Biochemist: How does an antibody grip a surface where leucines and alanines lie among arginines and aspartates? It has to cover the greasy parts without stranding the charges. The target is an HTH AraC/XylS-type domain-containing protein from Actinomycetes, and the binder is an antibody Fv.

Target sequence: MLEIQARVRRLARATVGDPVHRYAGDDPALHQAVSMARHIARHFREPITVADVAAAANVHPTYAMTQFRKVVRTTIGDYVKLHRLAEARRLLVTTDLPASQVAAAAGFGSISRFYRVFTDACGTTPARFRHGRAL

Starting binder: VH: EVKLLESGGGLVKPGGSLKLSCTASGIRLSSYAMSWVRQIPEKRLEWVASINLFGEINYPDSVAGRFTISRDNVRNILYLQMSSLRSEDTALYYCARGFYFDYWGQGTLVTVSS VL: DIVMTQAAFSNPVTLGTSASISCRSTKSVVDDDGNTLLYWYLQKPGQSPQLLIYQMKNRYSGVPNRFSSSGSGTDFTLRISRVEAEDVGVYYCAQTLDTFATFGGGTKLEIK

A model of the two together, with the target as the first chain:
Amino acid sequence: MLEIQARVRRLARATVGDPVHRYAGDDPALHQAVSMARHIARHFREPITVADVAAAANVHPTYAMTQFRKVVRTTIGDYVKLHRLAEARRLLVTTDLPASQVAAAAGFGSISRFYRVFTDACGTTPARFRHGRAL
Amino acid sequence: EVKLLESGGGLVKPGGSLKLSCTASGIRLSSYAMSWVRQIPEKRLEWVASINLFGEINYPDSVAGRFTISRDNVRNILYLQMSSLRSEDTALYYCARGFYFDYWGQGTLVTVSS
Amino acid sequence: DIVMTQAAFSNPVTLGTSASISCRSTKSVVDDDGNTLLYWYLQKPGQSPQLLIYQMKNRYSGVPNRFSSSGSGTDFTLRISRVEAEDVGVYYCAQTLDTFATFGGGTKLEIK
């Protein structure tokens, strides 16, 4: 999680100074990947498709998937999942919202998928995670 | 297709150290919790380390303070650094996905012998 | 620690008949949300373990429907209907409550 976010921050810094000089080789791919990552960070709470992410970088969805994986070193789907899980963990600690409302607010489509994805990623249930952090 | 391949096992004397590697393909380790599980030949399986998606780590008391799990998300490699090895650490060490081990590697053998 | 207990051997079975493998835990393996965190694995000769059943009742992808699992409280049973030659191996139960997984000692399924 932190390593992927740090990589995205490094890529974003690399695109700010002189984007045109970085065009040779992977420089356009860097700008496109940063644009896609930024779009995901802003919109993960909403329904989001690969097509939406690709459109944010003005590229075809197939190219978006390939280049995002190559540059960011995770998939678009897994990066969306990473953001949704981070938000769910934050809401569990900072609010009293029931798990169904946490799931919805973080952008998960169902409570059962939320529980599976959360438990697979974190090793504990949402309820137990909240209880362990409330102390 | 998910594949996990362990390496770095071998023969080591008590008190020694080894670093195991698990190279993953077909998944990004940054997207999953990962674990190490060991098996004493023809005996019980024993969980020895897990790292969750957010870098939080758990060990059983039997290895706590001696083993360190880590991962390199850039190279997509999971590690187990073992130190202060004892004869009871002799086992086949598996890399496994998640906290309930839905994918397993083939294992790498560690032998601790005086 | 939650201790998982299995007998080392099952009664030998004839191909095509049913087998049952028992597992007991020293404590409940039910989490705060009511999920029973019990798992079954098969280790075939010379192979790594493979997941069969997760959260007590769910077959993992690709696992035949002749495998089923049941139980209550601290007693669990894996049932294999119409045992086939490929089912030979050691069956492990495990619990994963609080990320501290513990395994039973394994039960070897034998064919007559």
């Amino acid at each position: 999680m932190l390593e992927i976010q740090a990589r995205v921050r490094r890529l974003a810094r690399a695109t700010v100074g002189d984007p045109v000089h970085r065009y040779a080789g992977d420089d356009p791919a860097l700008h496109q990947a940063v644009s896609m990552a930024r779009h995901i960070a802003r919109h993960f709470r909403e329904p989001i498709t690969v097509a939406d992410v690709a459109a944010a970088a003005n590229v075809h969805p197939t190219y978006a998937m390939t280049q995002f994986r190559k540059v960011v070193r995770t998939t678009i789907g897994d990066y969306v999942k990473l953001h949704r899980l981070a938000e769910a963990r934050r809401l569990l600690v900072t609010t009293d919202l029931p798990a169904s409302q946490v799931a919805a607010a973080a952008g998960f489509g169902s409570i059962s998928r939320f529980y599976r994805v959360f438990t697979d990623a974190c090793g504990t249930t949402p309820a137990r995670f909240r209880h362990g952090r409330a102390l | 297709e998910v594949k996990l391949l362990e390496s770095g096992g071998g023969l080591v004397k008590p008190g020694g150290s080894l670093k195991l590697s698990c190279t993953a393909s077909g998944i990004r380790l940054s997207s999953y919790a990962m674990s190490w599980v060991r098996q004493i030949p023809e005996k019980r399986l024993e969980w020895v380390a897990s790292i969750n998606l957010f870098g939080e780590i758990n060990y059983p008391d039997s290895v706590a303070g001696r083993f360190t799990i880590s991962r390199d998300n850039v190279r997509n490699i999971l590690y187990l650094q073992m130190s202060s090895l004892r004869s009871e650490d002799t086992a086949l060490y598996y890399c496994a996905r998640g906290f309930y081990f839905d994918y397993w590697g083939q294992g790498t053998l560690v032998t601790v012998s005086s | 620690d939650i201790v998982m207990t299995q007998a080392a051997f099952s009664n030998p079975v004839t191909l095509g008949t049913s087998a049952s493998i028992s597992c007991r835990s020293t404590k409940s393996v039910v989490d705060d949300d009511g999920n029973t965190l019990l798992y079954w694995y098969l280790q075939k000769p010379g192979q790594s373990p493979q997941l069969l059943i997760y959260q007590m009742k769910n077959r993992y992808s690709g696992v035949p429907n002749r495998f089923s699992s049941s139980g209550s409280g601290t007693d669990f049973t894996l049932r294999i209907s119409r045992v086939e030659a490929e089912d030979v191996g050691v069956y492990y139960c495990a619990q994963t409550l609080d990320t501290f997984a513990t395994f039973g000692g394994g039960t070897k399924l034998e064919i007559k």

Structural biologist: The structures and every effect on binding are computational judgments, not measurements. Numbering runs sequentially along each chain. H: and L: mark the heavy and light chains, and target residues have no prefix. Each candidate is compared with its parent, the best design so far.

Biochemist: Take H:S31T with H:E56K. In CDR-H1, H:Ser31 hydrogen-bonds to Thr74 and Asp78, and in CDR-H2, H:Glu56 forms salt bridges with Arg89 and Arg133. Is binding lost?

Structural biologist: Yes, predicted binding declines sharply, and no reliable complex emerges. Lysine would face arginines with a like charge, a plausible cause, but the two substitutions can't be separated.

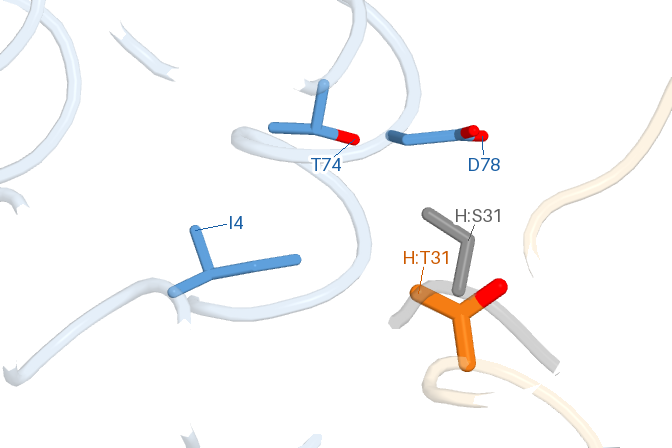
H:S31T near target Thr74 and Asp78, with the old side chain gray, the new one orange and target residues blue. The close-ups each come from a single predicted structure, whose polar contacts are dashed; the text counts only contacts that most of the models share.

Biochemist: H:Phe54 in CDR-H2 lies against Met1, Leu85, Ala86, Arg89 and Cys122. Does H:F54I enhance binding?

Structural biologist: No, it greatly reduces predicted binding and leaves the placement uncertain. Isoleucine is hydrophobic too, but probably can't cover the same surface as a flat ring.

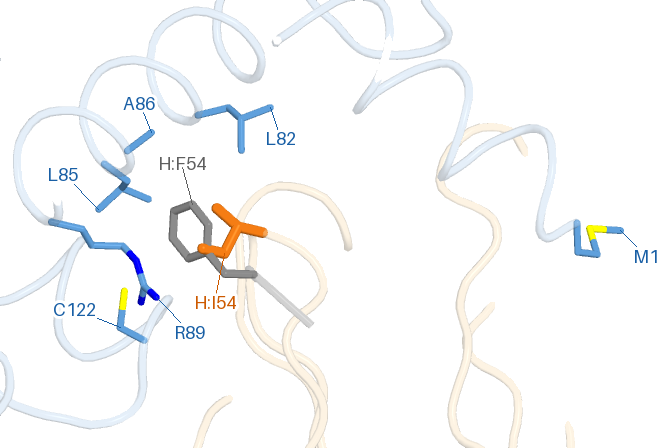
H:F54I with target Leu85, Ala86, Arg89 and Cys122.

Biochemist: And the verdict on H:F54L, replacing the same ring in that largely nonpolar patch?

Structural biologist: Strongly detrimental in the prediction, again without a dependable pose. Moving the branch farther from the backbone is no remedy, so hydrophobicity alone seems insufficient.

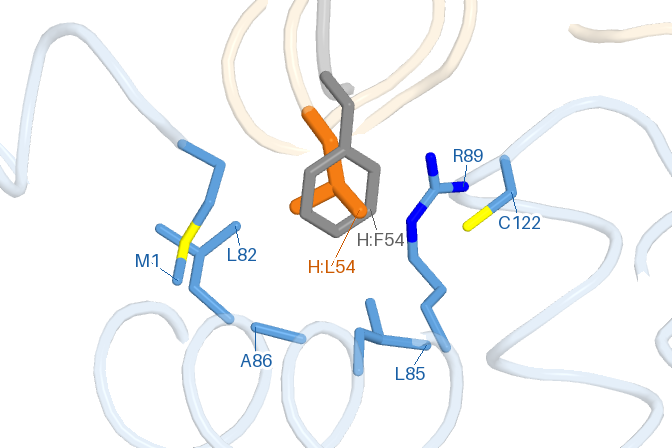
H:F54L with target Leu82, Leu85, Arg89 and Cys122.

Biochemist: H:Asn52, also in CDR-H2, rests against Cys122 and hydrogen-bonds to its backbone. Is H:N52Y likely to strengthen binding?

Structural biologist: No, it probably weakens it greatly, and the model can't settle on a complex. A bulky ring presumably can't reproduce the small amide's close approach to the backbone.

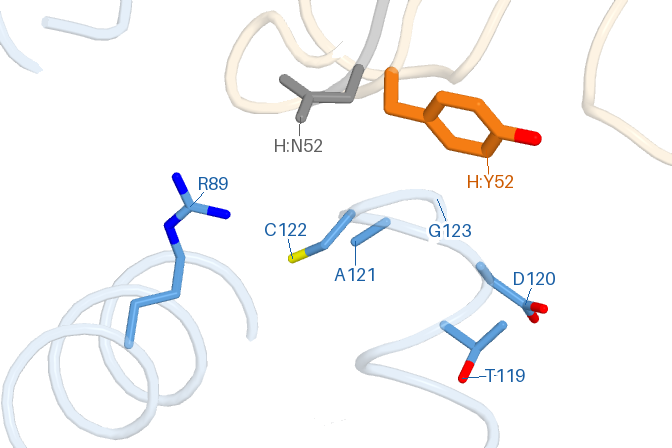
H:N52Y with target Ala121, Cys122 and Gly123.

Biochemist: Does H:F54W, with a larger ring against Leu85, Ala86 and Arg89, render the binder less effective?

Structural biologist: Yes, it's predicted to be far less effective, with no trustworthy pose. Aromatic character isn't enough either, and the indole may be too large for the space.

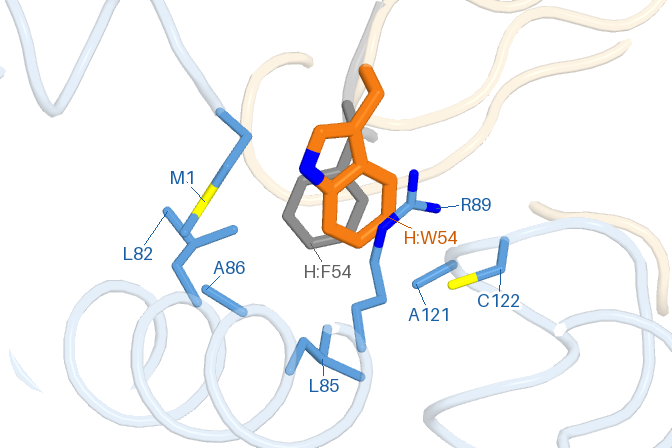
H:F54W with target Leu85, Ala86, Arg89 and Cys122.

Biochemist: H:Tyr100 in CDR-H3 touches Asp120 and hydrogen-bonds to it. Is binding lower or higher after H:Y100W?

Structural biologist: Neither; the prediction is essentially the same, so the parent stays. The pose shifts, tryptophan leans on Arg116 instead, and L:Asp98 no longer nestles against Arg128. The new contact may offset the lost ones.

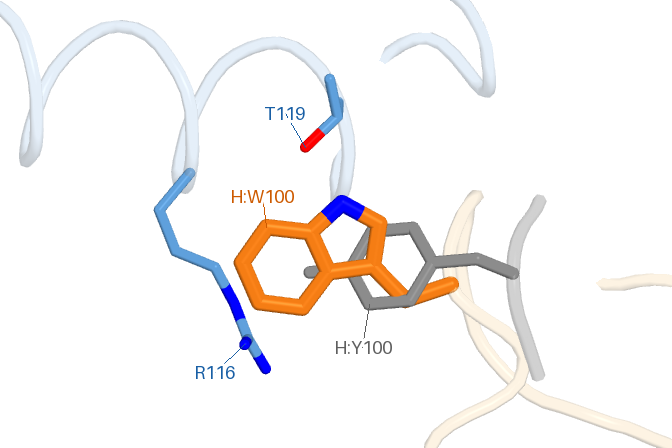
H:Y100W with target Arg116 and Thr119, the old binder superimposed on the new pose.

Biochemist: Now H:F99W with L:D98N. H:Phe99 in CDR-H3 covers Cys122 and Gly123, while L:Asp98 in CDR-L3 makes a salt bridge with Arg128. Does binding suffer?

Structural biologist: Yes, it's expected to fall steeply, and no convincing complex forms. The larger ring could crowd the target's loop, or neutralizing the aspartate could cost a useful charge pair. Either or both may be responsible.

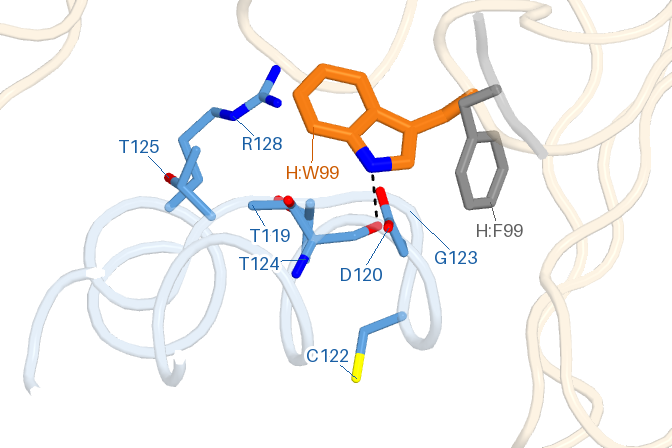
H:F99W with target Cys122, Gly123 and Thr124.

Biochemist: Does H:F54R, swapping the ring beside Leu85 and Arg89 for a long charged side chain, enhance binding?

Structural biologist: No, computed binding is much reduced and the pose is unreliable. A positive charge probably suits neither the nonpolar patch nor Arg89. Along with the other replacements, this suggests a close fit to phenylalanine's size and shape.

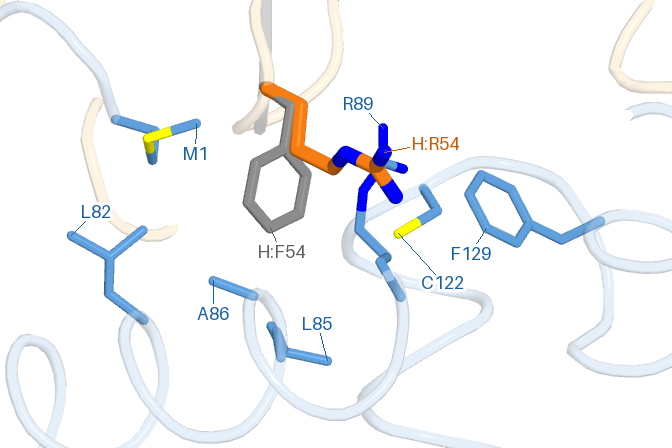
H:F54R with target Leu85, Arg89 and Cys122, the variant superimposed on the earlier design's pose.

Biochemist: H:Tyr32 in CDR-H1 has no consistent contact with the target. What's the verdict on H:Y32L?

Structural biologist: Severely detrimental, by prediction, with no well-defined placement. The contacts don't explain it. Perhaps an aromatic ring here supports the binder's own loops.

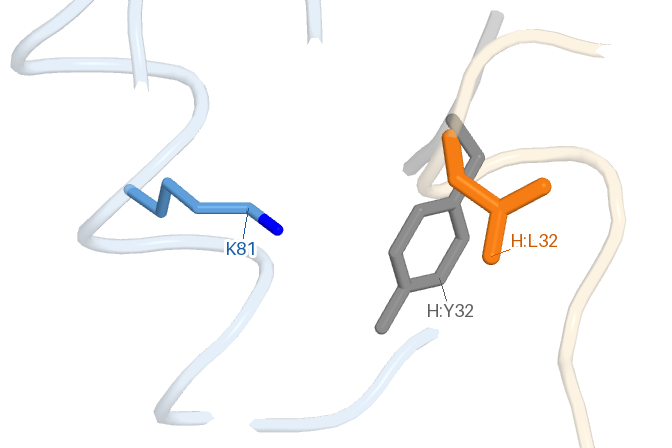
H:Y32L with target Lys81.

Biochemist: L:Asn35 in CDR-L1 also lacks a consistent contact. Is L:N35Y likely to strengthen binding?

Structural biologist: Yes, likely, and this candidate becomes the parent. The new tyrosine lies against Tyr115, probably bridging a gap that asparagine couldn't. Elsewhere, H:Ala33 meets Ala121, and the backbones of H:Phe99 and H:Tyr100 hydrogen-bond to Asp120. The earlier H:Tyr100 hydrogen bond goes, as does the salt bridge from L:Asp32 to Arg128, so the gain may reflect a wider resettling.

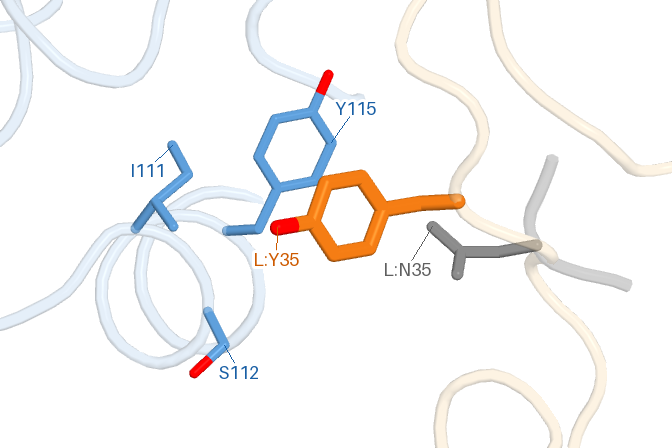
L:N35Y with target Ile111, Ser112 and Tyr115.

Biochemist: Consider H:N52Y with L:D33I on that parent. H:Asn52 bonds to the Cys122 backbone, and L:Asp33 in CDR-L1 touches and hydrogen-bonds to Tyr115. Is the binder less effective?

Structural biologist: Yes, far less in the model, which finds no credible pose. Isoleucine can't keep the aspartate's hydrogen bond, but H:N52Y was already very damaging alone, so we learn little about L:D33I.

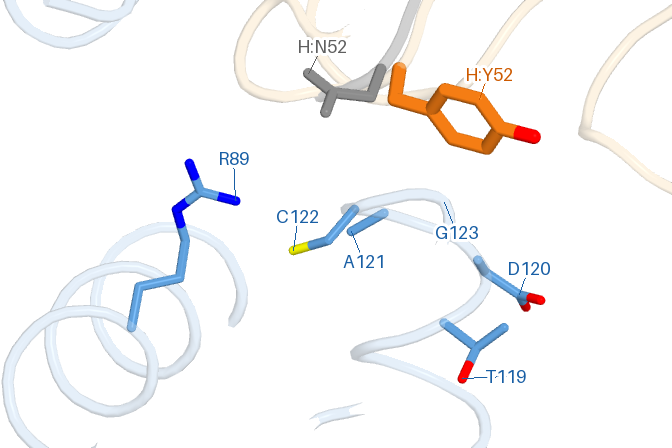
H:N52Y with target Asp120, Ala121 and Cys122.

Biochemist: H:Leu53 in CDR-H2 touches Leu82 and Ala121, and makes backbone-to-backbone hydrogen bonds with Met1 and Ala121. Is binding lower or higher after H:L53P?

Structural biologist: Much lower, as predicted. Proline keeps the Met1 bond and the Leu82 contact but loses Ala121. H:Asn52 lets go of Cys122 and the H:Ser31 backbone loses a bond to Lys81, although L:Asp32 gains contact with Ala127. Proline has no amide hydrogen and restricts the backbone, which likely spoils this loop's pairing with the target.

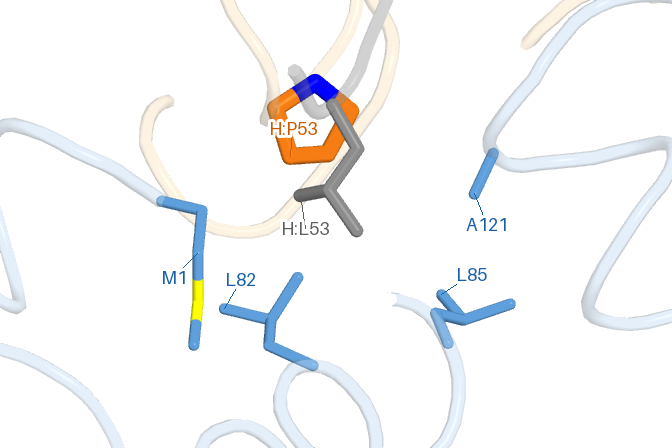
H:L53P with target Met1, Leu82 and Ala121.

Biochemist: L:Thr96 in CDR-L3 only grazes Gly123. Is binding lost with L:T96I?

Structural biologist: Yes, modelled binding declines a great deal. Isoleucine finds no lasting contact, and the backbone hydrogen bonds from H:Ser31 to Lys81 and from H:Phe99 and H:Tyr100 to Asp120 disappear. The effect looks indirect, with threonine perhaps helping to position neighboring loops.

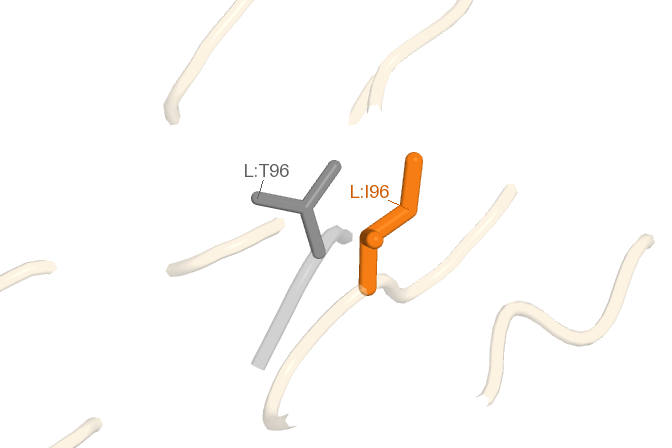
L:T96I, with no target residue near enough to be drawn.

Biochemist: Back to H:Leu53, against Leu82 and Ala121. Does H:L53M enhance binding?

Structural biologist: Yes, it enhances predicted binding, giving a new parent. Methionine touches Met1, Leu82, Leu85 and Ala121, and keeps the backbone bond to Ala121, though not to Met1. Its flexible chain probably fills the nonpolar patch better while preserving the amide that proline lacks.

CDR-H1 adjusts too. H:Arg28 gains a salt bridge with Asp78, H:Tyr32 meets Asp120, and H:Ala33 pairs backbone to backbone with Asp120. H:Ser30 leaves Ile4, and H:Ser31 loses its Thr74 bond and its close fit against Asp78.

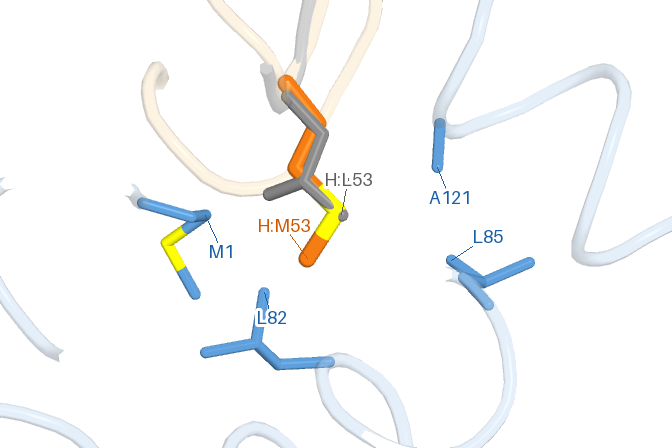
H:L53M with target Met1, Leu82, Leu85 and Ala121.

Biochemist: What's the verdict on H:N52Q, lengthening the amide that bonds to the Cys122 backbone?

Structural biologist: Highly detrimental in the calculation, with no secure pose. Even the same functional group doesn't serve when it's a methylene farther out. As with tyrosine, the likely trouble is too much side chain for a short hydrogen bond in tight quarters.

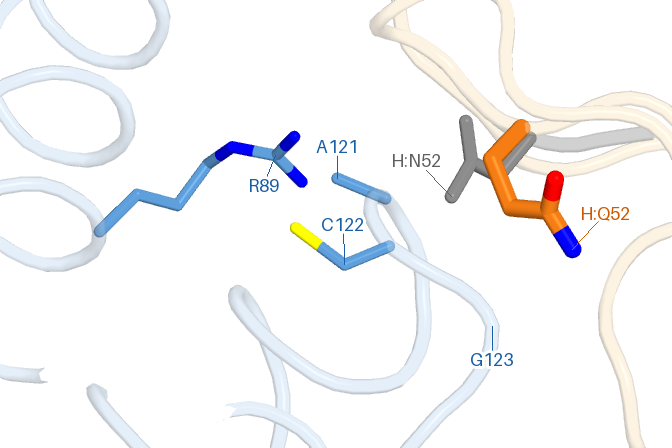
H:N52Q with target Arg89, Ala121, Cys122 and Gly123.

Biochemist: Take H:Y32W with H:A33V in CDR-H1. H:Tyr32 now touches Asp120, and H:Ala33 pairs with its backbone. Are they likely to strengthen binding?

Structural biologist: Yes, likely, and both are carried forward. Tryptophan keeps the Asp120 contact, while valine retains the backbone bond and adds contacts with Asp120 and Gly123. H:Phe99 also regains its backbone bond to Asp120. Valine may fill spare room, and tryptophan preserves the aromatic character that leucine lacked, but neither can be credited alone.

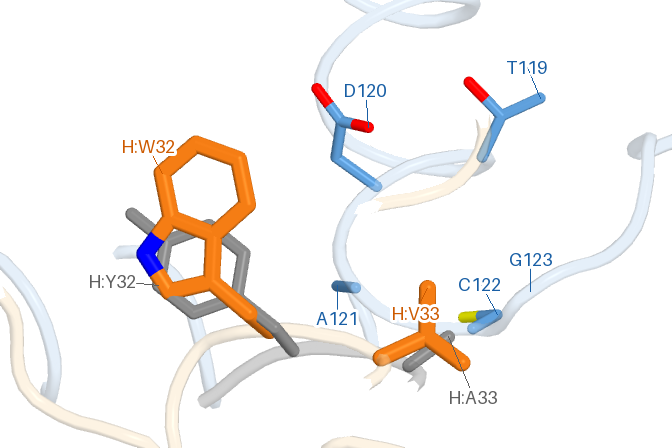
H:Y32W and H:A33V with target Asp120, Ala121 and Gly123.

Biochemist: Consider H:R28K with H:F99T. H:Arg28 in CDR-H1 hydrogen-bonds to Thr75 and pairs with Asp78, though it sits near the like-charged Arg69. H:Phe99 covers Thr119, Gly123, Thr124 and Thr125, with that backbone bond to Asp120. Does the pair render the binder less effective?

Structural biologist: Yes, much less by prediction, so the parent stands. Lysine only brushes Arg73, and threonine scarcely reaches Thr119 and Gly123. Contacts of H:Val33 with Asp120, H:Tyr100 with Arg116 and L:Asp32 with Ala127 go, though H:Met53 gains Leu85 and L:Asp33 gains Tyr115. Losing the guanidinium's bonds and losing the ring's broad cover could each explain it.

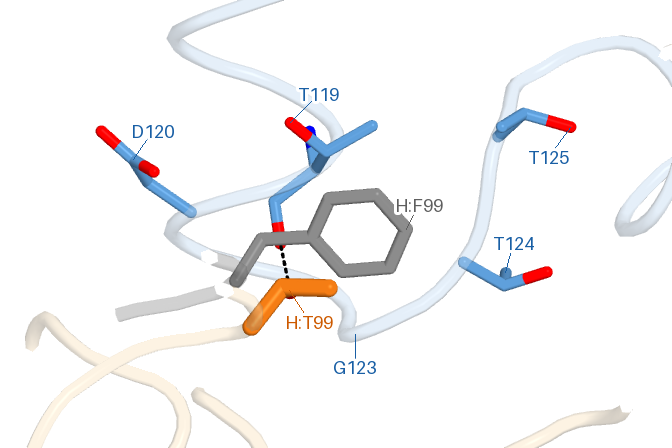
H:F99T with target Thr119, Gly123, Thr124 and Thr125.

Biochemist: Which design comes out best overall?

Structural biologist: The one carrying L:N35Y, H:L53M, H:Y32W and H:A33V. Its predicted binding is far better than the starting design's, and its interface is modelled with confidence.

Its sequence: VH: EVKLLESGGGLVKPGGSLKLSCTASGIRLSSWVMSWVRQIPEKRLEWVASINMFGEINYPDSVAGRFTISRDNVRNILYLQMSSLRSEDTALYYCARGFYFDYWGQGTLVTVSS VL: DIVMTQAAFSNPVTLGTSASISCRSTKSVVDDDGYTLLYWYLQKPGQSPQLLIYQMKNRYSGVPNRFSSSGSGTDFTLRISRVEAEDVGVYYCAQTLDTFATFGGGTKLEIK

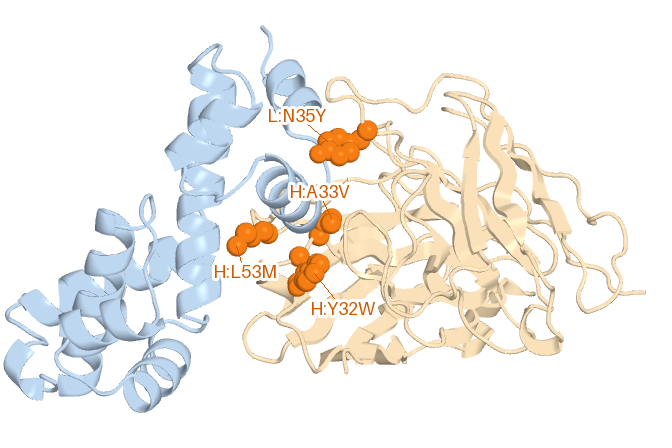
The whole final complex, with the target pale blue, the binder pale orange and side chains that differ from the start as orange spheres.

Biochemist: So what does this target want from a binder?

Structural biologist: The predictions favor a closely fitted CDR-H2. That means a short amide at H:52 for the Cys122 backbone, flexible methionine at H:53 against Lys81, Leu82 and Ala121, and phenylalanine at H:54 against Leu82, Leu85, Ala86, Arg89 and Cys122. They also favor tyrosine at L:35 against Tyr115, and tryptophan at H:32 together with valine at H:33 beside Asp120. At H:100, tyrosine and tryptophan do about equally well.

It looks prudent to keep H:Phe99 over the Gly123 loop, H:Arg28 and H:Ser31 at Asp78, H:Glu56 at Arg89, and L:Asp98 at Arg128, though each was changed only alongside another residue.

The predictions argue against larger side chains at H:52, proline at H:53, and aliphatic, bulkier or positively charged replacements at H:54. They also disfavor leucine at H:32 and isoleucine at L:96, where residues that hardly met the target may have been holding the binding loops in shape.